# Fitting a minibinder to a bacterial glutathione S-transferase

The binder covers a largely hydrophobic surface of this bacterial glutathione S-transferase. A proline-rich loop leads into a helical stretch lined with leucine and valine, beside a second patch bearing arginine and glutamine. All structures and binding effects described here come from computation, not experiment.

Target sequence: MITLYGFGKGMGTLDPSPFVLKTHTYLRLAKLEYQVVNRIGNLQKAPKGKLPFADIDGKRIADSSFIIEYLTDHYQITLDDWLTEEQKALAFLVSKALEEHFYWCLVWMRWVDPAGWEQISRVFFGGLPFPLRALVPLVARSGVVKASKSQGIGRHNRDEILKIAEKTLRYLSVFLADKAYMMGDKPCSLDATGYGFLAQTILTEFDSDVCEMARQHENLVAYCRRMQEEFFPE

Starting 72-residue binder: ETLEELEDEFFSDEFLNFLRYYFRTEYGGDFDDDDLSLFFFLFYKFDFDEEEKIFLLRKFKVFYEEAKRRFN

Predicted starting complex, target first:
Amino acid sequence: MITLYGFGKGMGTLDPSPFVLKTHTYLRLAKLEYQVVNRIGNLQKAPKGKLPFADIDGKRIADSSFIIEYLTDHYQITLDDWLTEEQKALAFLVSKALEEHFYWCLVWMRWVDPAGWEQISRVFFGGLPFPLRALVPLVARSGVVKASKSQGIGRHNRDEILKIAEKTLRYLSVFLADKAYMMGDKPCSLDATGYGFLAQTILTEFDSDVCEMARQHENLVAYCRRMQEEFFPE
Amino acid sequence: ETLEELEDEFFSDEFLNFLRYYFRTEYGGDFDDDDLSLFFFLFYKFDFDEEEKIFLLRKFKVFYEEAKRRFN
């Protein structure tokens, strides 16, 4: 029995967290049956204070990468077996460009950029009762802004951040080329990261210059729609 | 006010019980413990320094005093 803990459907995707959506995508690529528990209160139960975490046959695993590694070993998943060692190395490096750098462009566009923050505040905190409706967003944004500065993205100006986002999307488009999936004609675990992060710019109901940049790449748009139609028909 | 004084005021049983009473009165039911727990979780999850914590708690104090005034 697999239970995935997430935030829940929002802004046009199954989960607004790219790491939660990545984990959903992996589970579907691996054809594993799973249940979902979606609550903001999941954060308080999270072993590492972040979503996702998963319960897998009575064991609680935190972090999307460690969840996927555990699922692969525990269920003997062969999703990546067709990849050469060089392709696995490349898939790893591409995944880190998205998870460790592009992710912070998404954080910036949602939490730091005023136009994005207005949307995030309304969608995710607007339903809280007073005074929490004012206080929770203040604490959350203050913390995210501090974290972005500590990581580095928050020390760049807007134009520099948009340049980082543009370069990442451009080279991801070159990397995908005319392939059906990130590594070829068949999906692999890199497509969990690929969809999990690209859907948050291409399929989202969120308005940002970063999202507009992503949508200029026709092959990335087609890729996200293909992945959605095939693995997220609901 | 010092950080210790602010924390003693706003993380006390008296304060928590007032919030539960306030939400019950204003929203017609029990306060959702998940919402309050989220605030405290976020407040301590992020690596705020003393000055940042004082700033945030002073903001909270303004809303708390307003809530108390509405009940009197």

Each mutant is built on, and compared with, the best design so far, called the reference. Residues belong to the binder unless assigned to the target.

## F31Y and S37D

With F31Y and S37D, computed binding goes up. Loop residue F31 has no steady target contact, whereas Y31 rests on target P129, a ring well suited to aromatic partners. In helix 3, D37 only grazes target Q44, which S37 packs against. The new proline contact may explain the gain, though neither mutation is tested alone. Both enter the reference.

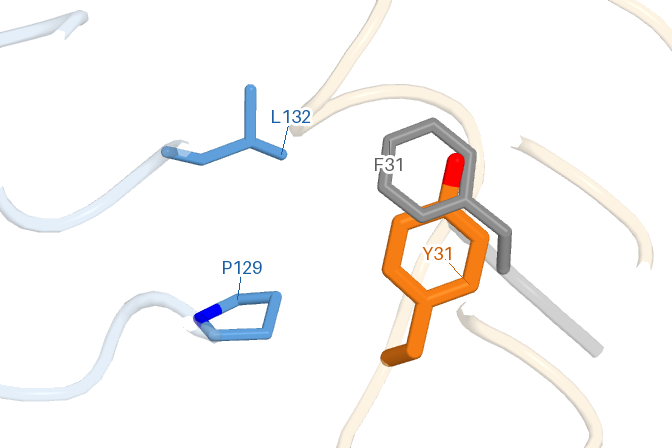
F31Y near target P129 and L132, with the old binder laid onto the new pose, the old side chain gray, the new orange and target residues blue. These views use one predicted model apiece and draw its polar contacts as dashes; the text goes by what most predictions agree on, which may be fewer bonds.

## L19M

The predicted effect of L19M is positive. Neither leucine nor methionine at this helix 2 position steadily touches the target, and F63 and E66 lose target contacts, so the interface does not explain the gain. M19 is carried forward.

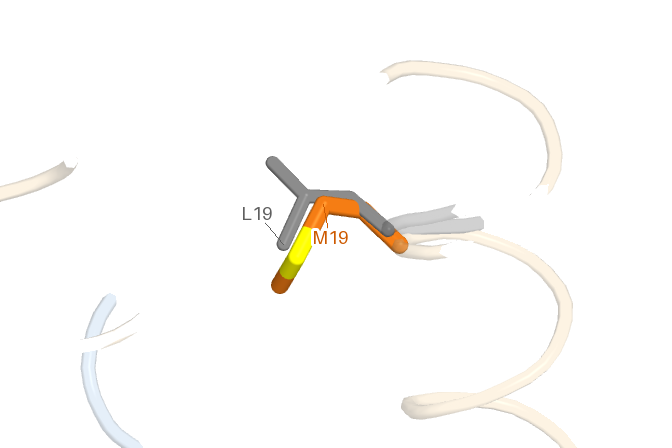
L19M, with no target residue close enough to draw.

## F23H and F39W

Together, F23H and F39W are predicted to destabilize the complex severely. In helix 2, F23 spans target P129, P131 and L132, but the smaller, more polar histidine reaches only the first. In helix 3, W39 keeps target L135 and V139 and adds L132. Lost hydrophobic cover or tryptophan's bulk could be responsible. The reference stands.

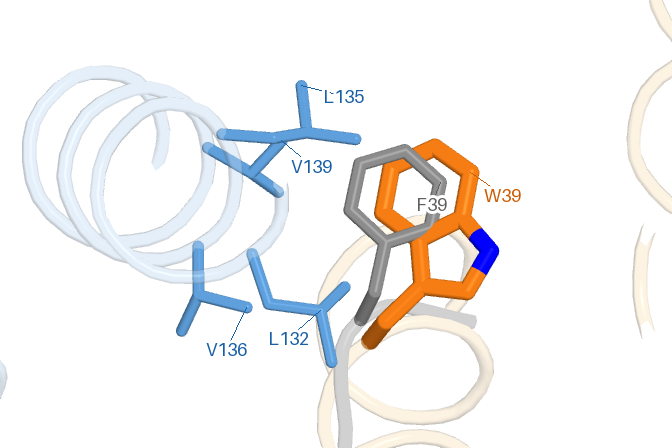
F39W with target L132, L135, V136 and V139.

## Y27F and L42H

Computed binding goes down sharply with Y27F and L42H. Without its hydroxyl, residue 27 in helix 2 loses a hydrogen bond to the target's F130 backbone, although its ring packs there and on P129. In helix 3, H42 retains target A140 and adds V139, placing a polar ring against nonpolar side chains. Either change could be costly, and neither is kept.

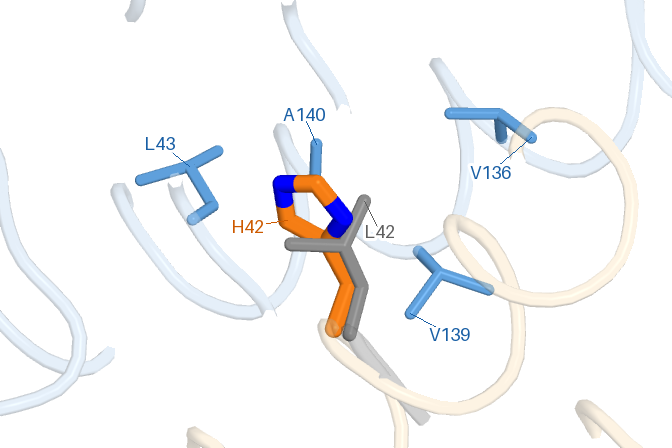
L42H with target L43, V136, V139 and A140.

## D35L

D35L leaves predicted binding about the same. This helix 3 residue trades target L128 for P129 and L132. Leucine suits those hydrophobic partners, but L36 and L42 lose target contacts while others gain them, so the changes may cancel. The reference keeps D35.

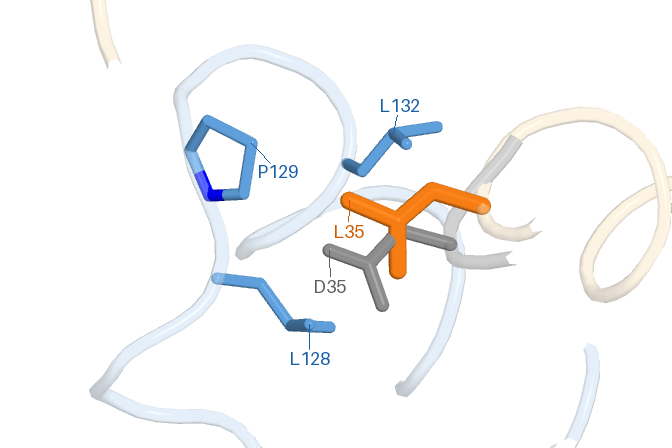
D35L with target L128, P129 and L132.

## D37Q and L38K

D37Q with L38K is predicted to diminish binding greatly. The mutant cannot be placed reliably on the target, so its contacts are unknown. In the reference, D37 only brushes target Q44, while its helix 3 neighbor L38 lies against target I40 and V136. A charge between those hydrophobic groups is the likelier problem. Both mutations are dropped.

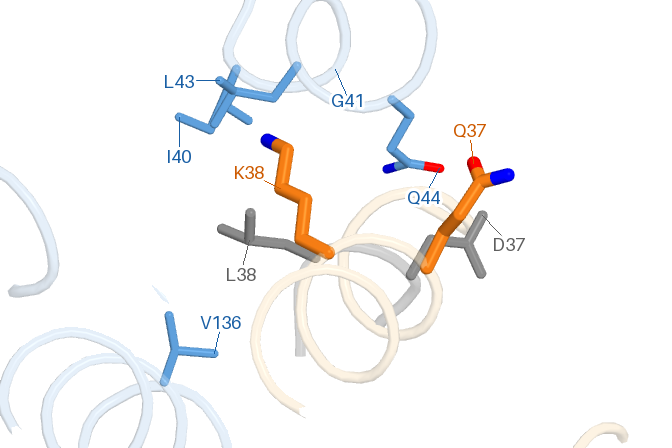
L38K and D37Q, laid onto the earlier design's pose, with target I40, G41, L43, Q44 and V136.

## F63Y

The predicted effect of F63Y is roughly neutral. Tyrosine preserves this helix 4 residue's packing on target F130 and P131 and also reaches L135. The shared aromatic ring seems to do the work, with the hydroxyl merely tolerated. F63 stays.

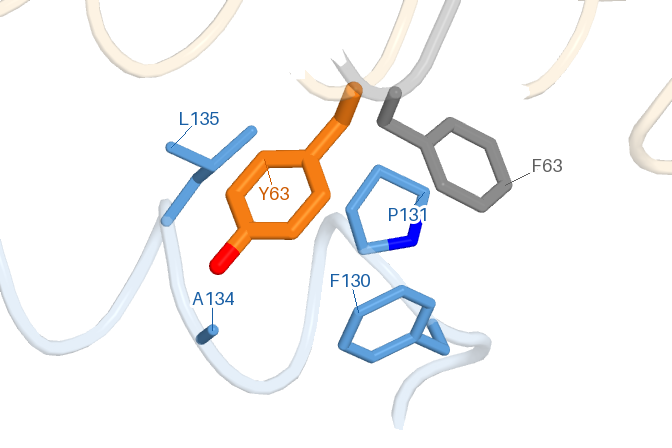
F63Y with target F130, P131, A134 and L135.

## D30I and D34E

The pair D30I and D34E is predicted to stabilize the complex. Loop position 30 has no steady target contact in either form. In helix 3, E34 maintains aspartate's salt bridge to target R39, while D35 newly packs on target P129 and E52 on target K146. Glutamate's longer reach may ease the fit, but its share of the gain is unknown. Both are adopted.

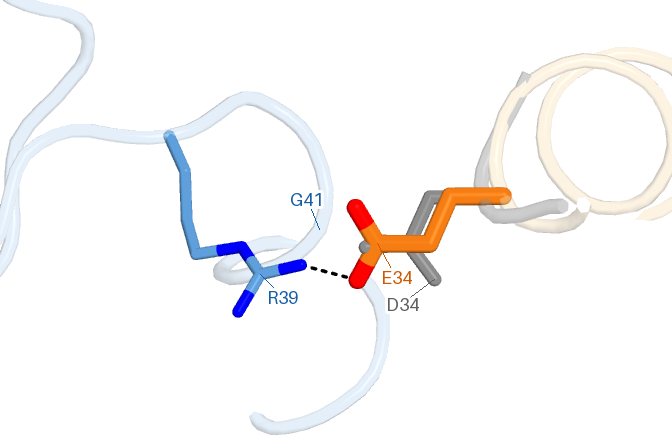
D34E with target R39 and G41.

## F23E, K45H and F60L

Combining F23E, K45H and F60L has a strongly negative predicted effect. E23 holds only target P129, giving up P131 and L132. In helix 3, H45 touches target G49 but lacks lysine's hydrogen bond to its backbone. In helix 4, L60 keeps target L135 and loses L132. Each mutation removes an interaction, so the cause may be shared. None is retained.

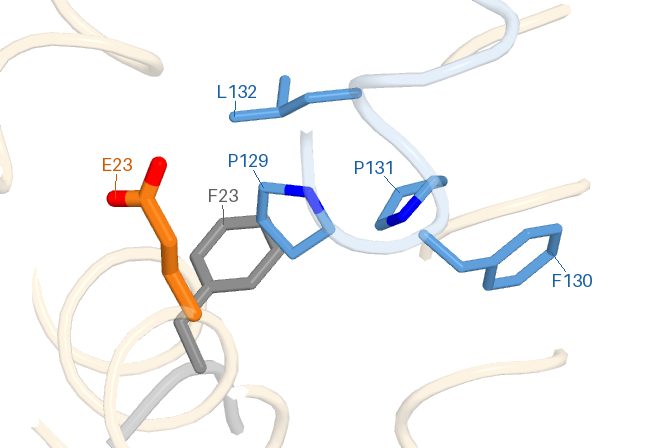
F23E with target P129, F130, P131 and L132.

## D8E, F43L and L56Y

D8E, F43L and L56Y together are predicted to boost binding. Position 8, in helix 1, stays without steady target contact. In helix 3, L43 settles against target V139, which phenylalanine scarcely reaches. In helix 4, Y56 preserves packing on target L138 and V139 and adds a hydrogen bond to S142. Tyrosine plausibly suits this boundary between nonpolar and polar surface, though the gain belongs to the set. This mutant becomes the reference.

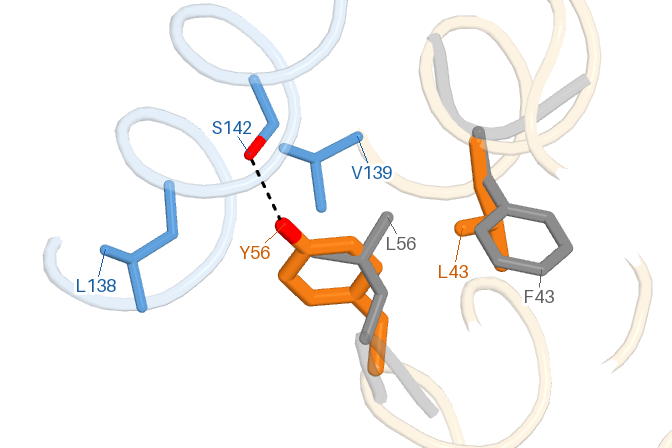
L56Y and F43L with target L138, V139 and S142.

## F23Y and Y27D

With F23Y and Y27D, computed binding goes down. Y23 keeps target P129 and L132, exchanges P131 for F130, and takes over the hydrogen bond to the F130 backbone. D27 hardly meets that loop. Replacing the bond apparently does not make up for the lost ring and shifted packing. The reference is unchanged.

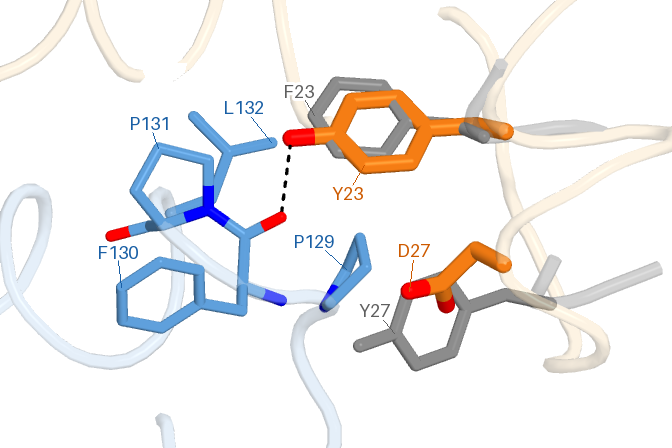
F23Y and Y27D with target P129, F130, P131 and L132.

## F23E and K45H

F23E plus K45H is predicted to destabilize the complex greatly. E23 has no steady target contact, and H45 again touches target G49 without the hydrogen bond. F60 is intact, so a large loss does not require F60L. The pair is discarded.

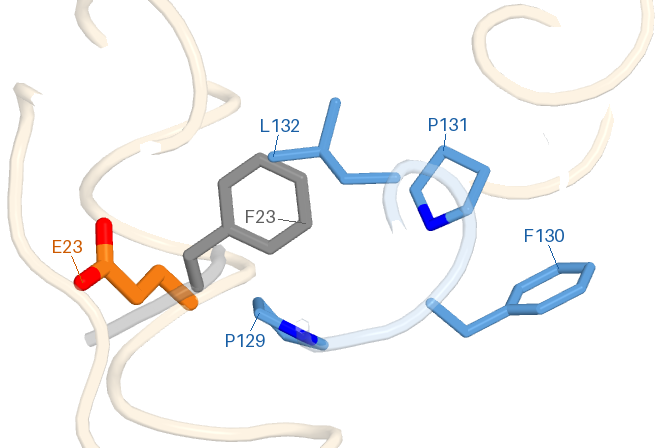
F23E with target P129, F130, P131 and L132.

## F23E and F63G

For F23E with F63G, the predicted effect is strongly negative. No dependable pose emerges. Both original rings contact target P131, so removing them probably strips cover from the proline-rich loop, and glycine may also loosen helix 4. Neither mutation is kept.

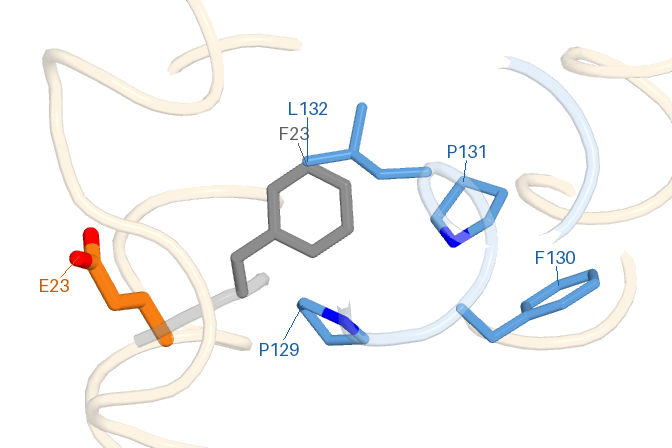
F23E with target P129, F130, P131 and L132.

## F23E and F60L

Computed binding falls steeply with F23E and F60L. E23 makes no lasting target contact, and L60 retains target L135 while losing P131 and L132. F39 picks up target L132, apparently without compensating. Since K45 is intact, K45H is not required for a large loss either. The reference holds.

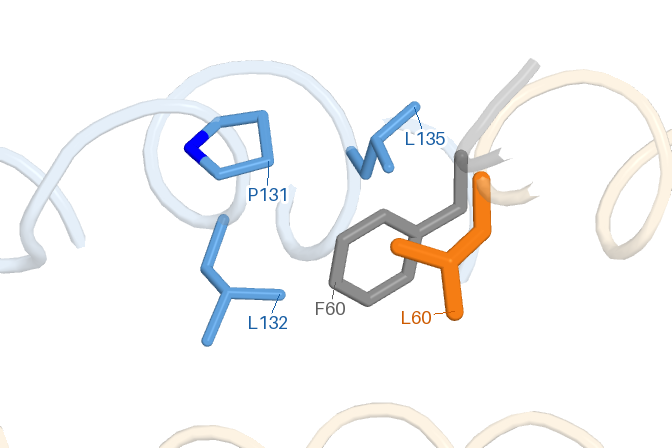
F60L with target P131, L132 and L135.

## F23E, F40L and F60L

F23E, F40L and F60L are predicted to diminish binding severely. Position 40, in helix 3, has no steady target contact before or after. E23 touches target P129 and hydrogen-bonds to the F130 backbone, while L60 holds target P131 and L135, but both lose L132. Every F23E mutant fares much worse, suggesting that charge suits this patch poorly, although the mutation never appears alone. This set is dropped.

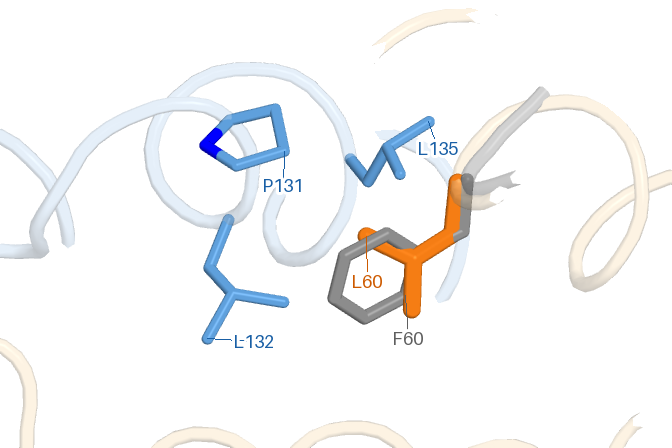
F60L with target P131, L132 and L135.

## The resulting design

The best design carries D8E, L19M, D30I, F31Y, D34E, S37D, F43L and L56Y. Its modelled interface is confident, and its predicted binding is far better than that of the starting binder.

Final sequence: ETLEELEEEFFSDEFLNFMRYYFRTEYGGIYDDEDLDLFFFLLYKFDFDEEEKIFYLRKFKVFYEEAKRRFN

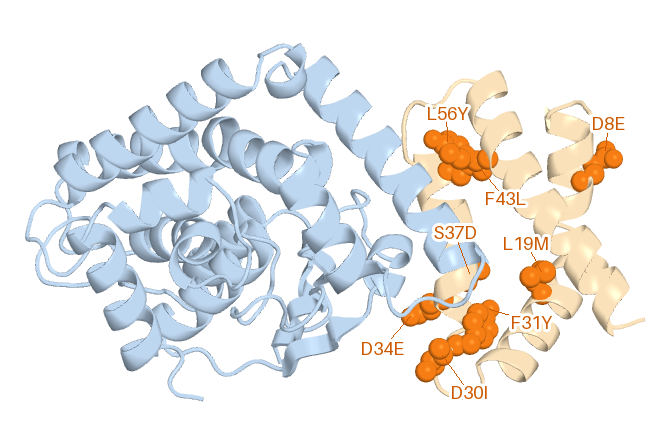
The final complex, with the target pale blue, the binder pale orange and side chains that differ from the start as orange spheres.

## What this target wants

The predictions favor aromatic rings around the target's P129 to L132 segment, supplied by F23, Y27, Y31, F60 and F63, with tyrosine equally acceptable at 63. They favor nonpolar L38, F39, L42 and L43 along the target's hydrophobic helix. F41, F46 and F48 extend the covered surface, though they remain untested.

Polar groups are favored where they find partners: Y27 and K45 at the target's F130 and G49 backbones, Y56 at target S142, D32 and E34 at target R39, and E52 at target K146.

The predictions discourage charge at 23, 27 or 38, histidine at 23 or 42, smaller side chains in place of the interface aromatics at 60 and 63, and loss of the backbone hydrogen bonds. These warnings rest on combined mutations, so each is an inference. Extra contacts alone do not ensure better computed binding.